Mutations in an antibody Fv designed against a bacterial uracil phosphoribosyltransferase

Target, uracil phosphoribosyltransferase: MKKLIVTRHPALVEYLRQLDLVDSSAEVVTHATPDKVAGRHVYGVLPHHLSCLCTAYTEVPLLLPVELRGHELTLAQVEQYAQPVQTYTVQIII

Starting Fv, heavy and light variable domains: VH: QVQLQQSGAEVMKPGASVKISCKGTGYTSLNDDDEWVKQRPGHGLERIGEILIPVGAANYNEKFRGKATFTADKSSKTAYMQLSSLTSEDSAVYYCAREASSKDYMAYWGQGTSVTVSS VL: DVLMTQTPLSLPVSLGDQASISCRSSQSLLDSSSSLYLEWYLQKPGQSPKLLIYKVSDRFSGVPDRFSGSGSGTDFTLKISRVEAEDLGVYYCFQDLGAPFTFGGGTKLEIK

Residues are numbered sequentially along each chain, without an antibody numbering scheme. None of these binders has been made or assayed, and all structures and binding effects are computational predictions.

The site consists mostly of loops and strand residues. It includes the start of the target chain (M1, K2 and K3), the stretch from L19 to E27, and a neighboring surface bearing G39, H41, Y43, T55, A56, T87 and T89. In the starting model, heavy D33, E50 and E99 hydrogen-bond to the backbone of target M1. Heavy CDR-H3 lies against target K2, K3 and D20 to D23, while CDR-H2 meets target G39, T55 and T87. The light chain approaches target K2, S25 and E27. Each design is built on the current lead and compared with it, beginning with the starting Fv.

1. Heavy L52P, heavy S102E and light D96S together are strongly disfavored by the calculation. In the current lead, heavy S102 in CDR-H3 hydrogen-bonds to target D20 and, through its backbone, to target K3. Heavy L52 in CDR-H2 grazes target M1, H41, A56 and T87, and light D96 in CDR-L3 grazes target K2. The mutant has no reliable bound model, so its contacts are unknown. Glutamate might be repelled by target D20, and proline might distort CDR-H2, but the effects cannot be separated.

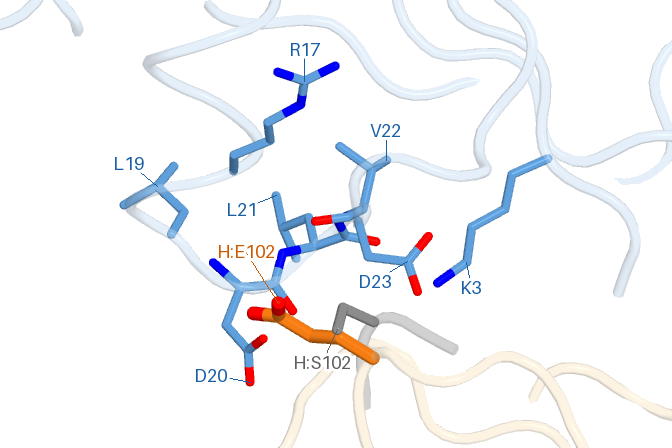
Heavy S102E laid onto the earlier design's pose near target K3, D20, V22 and D23, with the old side chain in gray, the new one in orange and target residues in blue. Only one of the repeated predictions is pictured each time, with dashes for its possible hydrogen bonds; the text goes by what most predictions agree on, which may be fewer bonds.

2. The calculation disfavors heavy S102Q. Glutamine still rests against target D20 and V22 and hydrogen-bonds to the D20 backbone, but the backbone bond from this position to target K3 disappears. Neighboring heavy S101 also loses its bonds to target K3 and the D20 backbone. The longer side chain probably keeps the loop from settling as closely against the target.

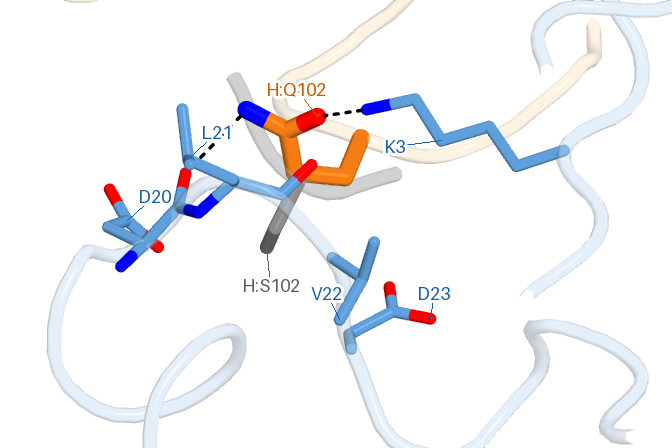
Heavy S102Q with target K3 and D20 to D23.

3. Heavy K103R, in CDR-H3, is disfavored. Arginine retains the salt bridge that lysine makes with target D23 and adds packing there. New contacts also appear elsewhere, including a salt bridge from heavy E99 to target K3, but the backbones of heavy S101 and S102 both let go of K3. The bulkier guanidinium group may shift the loop, at a cost that the new contacts do not repay.

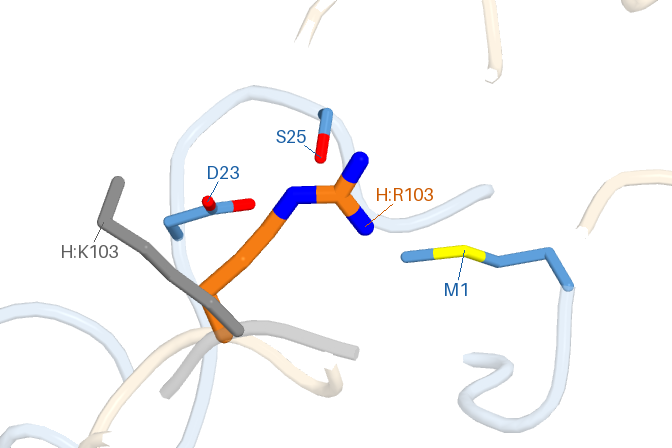
Heavy K103R with target M1, D23 and S25.

4. The pairing of heavy S102P with light L97I is essentially neutral in the calculation. Proline gives up the serine hydrogen bond to target D20, but keeps the backbone bond to target K3 and packs against target D20, V22 and D23. In CDR-L3, light I97 brushes target M1, where leucine had no persistent contact. Heavy S101 loses its bond to target K3, and some packing is gained elsewhere. The serine hydroxyl thus appears dispensable, and the current lead is unchanged.

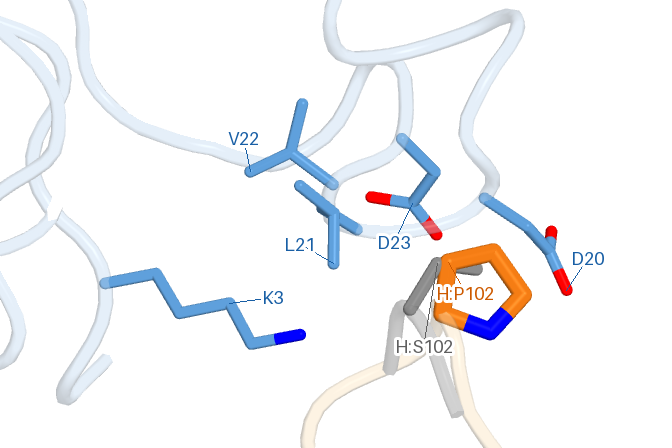
Heavy S102P with target K3 and D20 to D23.

5. Heavy S102G with light S33T is favored by the calculation and becomes the current lead. Glycine replaces the serine contacts with backbone-to-backbone hydrogen bonds to target D20 and D23. Heavy E99 gains a salt bridge to target K3, and the backbone bond to K3 now comes from heavy K103 instead of S101 and S102. Light position 33, in CDR-L1, has no lasting target contact before or after. Removing a side chain plausibly lets CDR-H3 draw nearer to the target backbone, although neither mutation is tried alone.

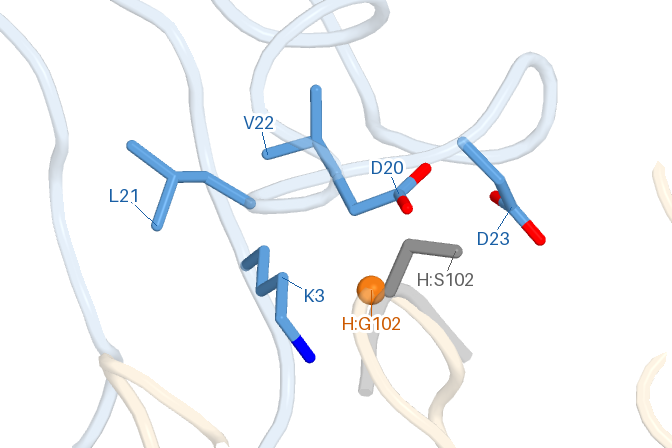
Heavy S102G with target K3 and D20 to D23.

6. Combining heavy E50D and heavy L52D, both in CDR-H2, gives a strongly disfavored design. Heavy E50 packs against target M1 and hydrogen-bonds to its backbone in the current lead, but the mutant cannot be placed on the target with confidence. Aspartate is one carbon shorter than glutamate and may fall short of M1. At heavy position 52, it also puts a charge where a hydrophobic side chain sat beside the interface. Either change could be responsible.

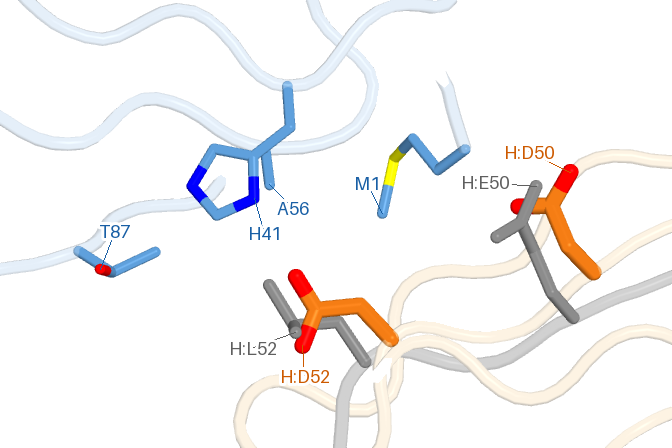
Heavy L52D and E50D with target M1, H41, A56 and T87.

7. Heavy G102R and light L97Q are strongly disfavored as a pair. Arginine forms a salt bridge with target D20 and packs against target D20, V22 and D23, while light Q97 gains a backbone bond to target K2. However, the backbone pairing made by glycine is gone, as are the heavy K103 bond to target K3 and a salt bridge that light K55 makes with target D23 in the current lead. As with glutamine in design 2, a long side chain at heavy 102 seems to disturb the loop, though the light mutation may contribute.

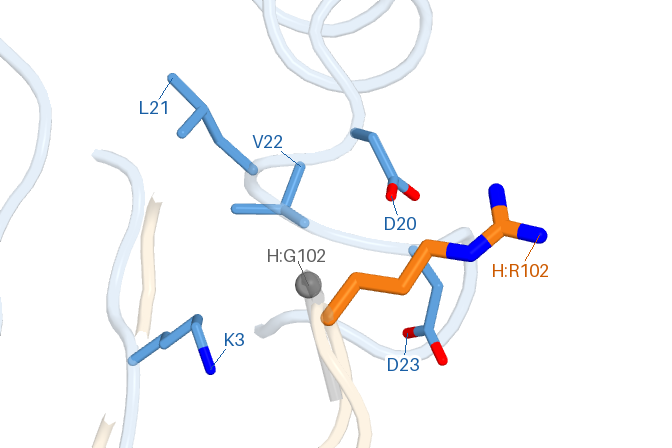
Heavy G102R with target K3 and D20 to D23.

8. For heavy L52P with heavy G102W, the calculation is strongly unfavorable. No dependable pose emerges. Tryptophan puts the largest side chain where glycine lies against the backbone of target D20 and D23, so crowding is plausible. Proline at heavy 52 is shared with design 1, which also lacks a reliable pose, and could account for the result by itself.

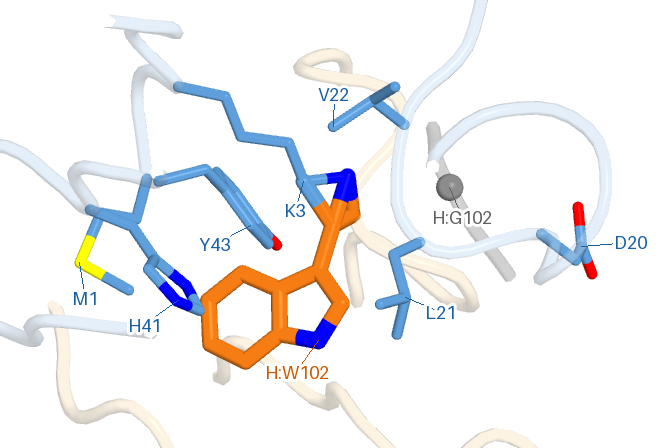
Heavy G102W with target M1, K3, D20 to V22, H41 and Y43.

9. Heavy L52I alone is strongly disfavored. Isoleucine packs against target H41, which leucine only skims. Meanwhile, heavy D33 loses its hydrogen bond to the target M1 backbone, and heavy N59 loses both its hydrogen bond and its packing with target T55. The residues are isomers, so shape is the likely cause: isoleucine branches next to the backbone and may displace its neighbors. Leucine evidently matters more than its slight contacts suggest, which could also help explain designs 1, 6 and 8.

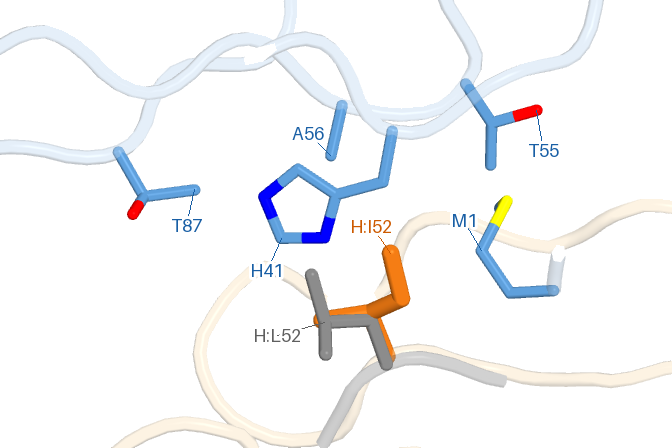
Heavy L52I with target M1, H41, T55, A56 and T87.

10. Heavy L30T with light D96N leaves the prediction about level, and neither mutation is carried forward. In CDR-H1, threonine gives up the packing of heavy L30 against target L21. Light N96 forms a backbone hydrogen bond to target K2, which aspartate barely reached, and light K55 loses its salt bridge to target D23. These changes may offset one another, or each may matter little.

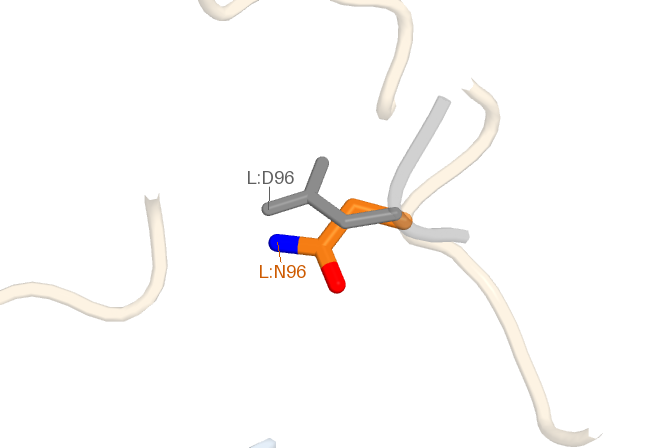
Light D96N, with no target residue near enough to be drawn.

11. The calculation strongly disfavors heavy K103E. Lysine packs against target D23, forms a salt bridge with it and bonds through its backbone to target K3. Glutamate keeps only glancing contact with these residues. Reversing the charge sets one carboxylate near another, and the resulting repulsion probably drives this part of CDR-H3 off the target.

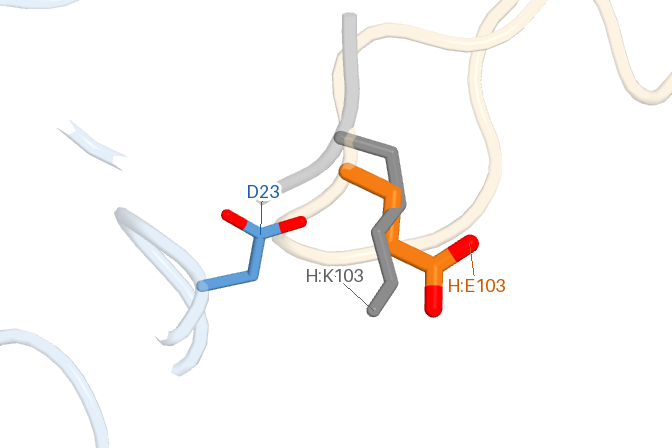
Heavy K103E with target D23.

12. Heavy L30A, L52F and A57Y in combination are strongly disfavored. The bound model is too uncertain to assign contacts. Alanine shortens the side chain that packed against target L21, while aromatic rings replace heavy L52 and the small heavy A57, which rested on target T55. Overcrowding of CDR-H2 is a reasonable guess, given the sensitivity of heavy 52 in design 9, but no single cause is established.

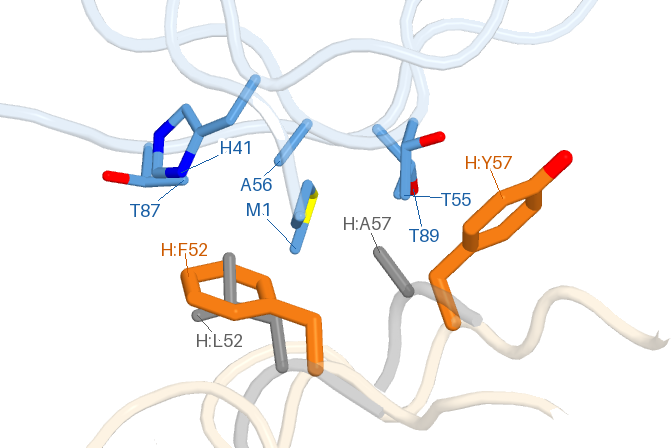
Heavy L52F and A57Y with target M1, H41, T55, A56, T87 and T89.

13. A design carrying heavy N31Y, A58T and K103H is strongly disfavored by the calculation. In CDR-H1, tyrosine loses the hydrogen bond that heavy N31 makes to target Y43 and finds no stable replacement. Heavy position 58 remains in marginal contact with target T55. Histidine, shorter than lysine and usually uncharged, hydrogen-bonds to target D23 but lacks the salt bridge and the backbone bond to target K3. Heavy L30 also leaves target L21, and heavy E99 loses its salt bridge to K3. The changes at heavy 31 and 103 are both plausible contributors.

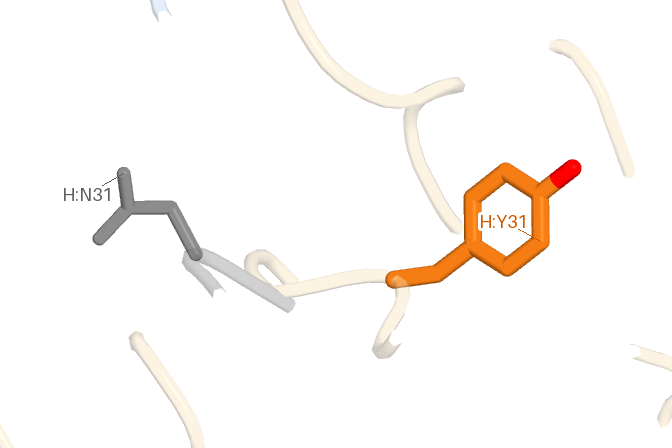
Heavy N31Y, with the old binder laid onto the new pose and no target residue near enough to be drawn.

14. Heavy D104E, in CDR-H3, is favored and takes over as the current lead. Aspartate forms a salt bridge with target K3. Glutamate instead forms one with target K2, hydrogen-bonds to the K3 backbone and packs against both lysines. The extra methylene appears to provide the reach to engage the two residues at once while keeping the negative charge. The gain comes despite the loss of the salt bridge between light K55 and target D23.

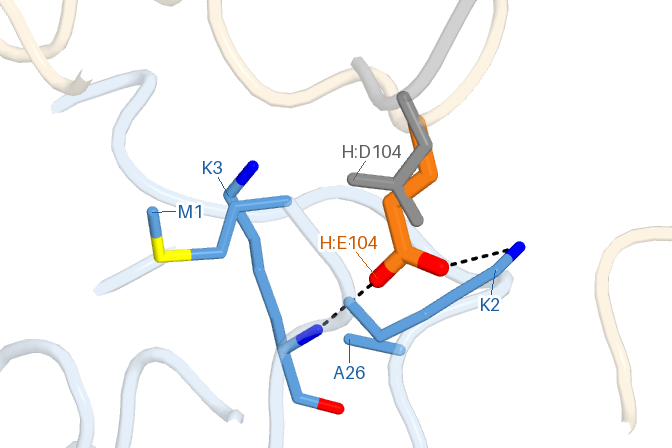
Heavy D104E with target M1, K2, K3 and A26.

15. The calculation favors heavy S101R together with light Y37D and light D96A, and all three pass into the current lead. Heavy R101 exchanges the serine hydrogen bond to the target D20 backbone for packing and a salt bridge with D20. In CDR-L1, light D37 forms a salt bridge with target K2, where tyrosine only packed. Light D96, which by this stage has its own salt bridge to K2, gives way to an alanine that bonds to K2 through its backbone. Light S32 also gains a hydrogen bond to target E27. In effect, the light chain's acidic partner for K2 is relocated and D20 acquires a basic one. Better charge pairing is a likely explanation, but the individual contributions are unresolved.

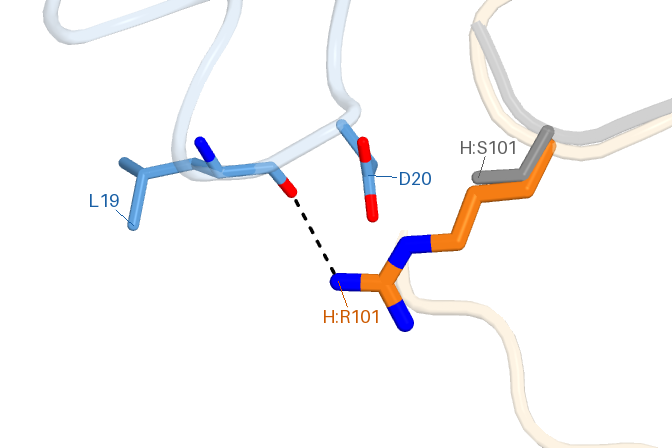
Heavy S101R with target L19 and D20.

16. Heavy N59P, in CDR-H2, is disfavored, and the current lead stands. Asparagine hydrogen-bonds to target T55 and the backbone of target G39. Proline packs against target M1 and T55 but has no polar side chain to maintain those bonds, and heavy N31 also loses its bond to target Y43. Nonpolar contact seems a poor substitute for the amide on this polar patch.

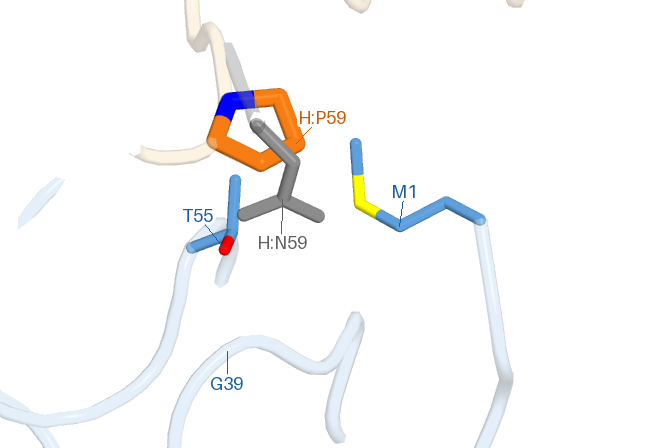
Heavy N59P with target M1, G39 and T55.

The best design overall is design 15, which carries heavy S101R, S102G and D104E and light S33T, Y37D and D96A. The calculation strongly favors it over the starting Fv and models its interface with confidence.

Final Fv: VH: QVQLQQSGAEVMKPGASVKISCKGTGYTSLNDDDEWVKQRPGHGLERIGEILIPVGAANYNEKFRGKATFTADKSSKTAYMQLSSLTSEDSAVYYCAREARGKEYMAYWGQGTSVTVSS VL: DVLMTQTPLSLPVSLGDQASISCRSSQSLLDSTSSLDLEWYLQKPGQSPKLLIYKVSDRFSGVPDRFSGSGSGTDFTLKISRVEAEDLGVYYCFQALGAPFTFGGGTKLEIK

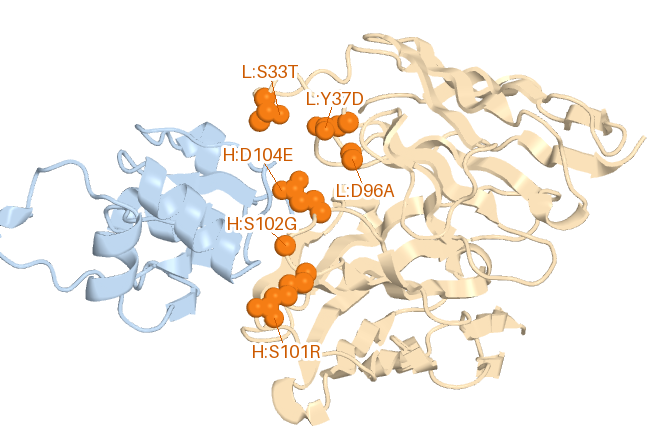
The whole final complex, with the target in pale blue, the binder in pale orange and side chains that differ from the start as orange spheres.

For this target, the predictions favor acidic side chains around the start of the chain. Heavy D33, E50 and E99 hold the backbone of target M1. Heavy E104, where glutamate is preferred to aspartate, engages target K2 and K3, and light D37, A96 and F101 also contact K2. The acidic target residues are best met by basic ones, with heavy R101 at D20 and heavy K103 at D23. Between these, the preferred designs have glycine at heavy 102, pairing backbone to backbone with the target. Heavy N31 and N59 supply polar amides for target Y43, G39 and T55, while the small heavy V55 and A57 pack against target T87, T89 and T55.

The predictions argue against long or bulky side chains at heavy 102, against reversing the charge at heavy 103 or even exchanging its lysine for arginine, and against proline at heavy 59. They also favor leaving leucine at heavy 52, since every design that replaces it is strongly disfavored, although only isoleucine is tried alone. A new salt bridge or packing contact is not enough to improve predicted binding when the surrounding hydrogen bonds are disrupted.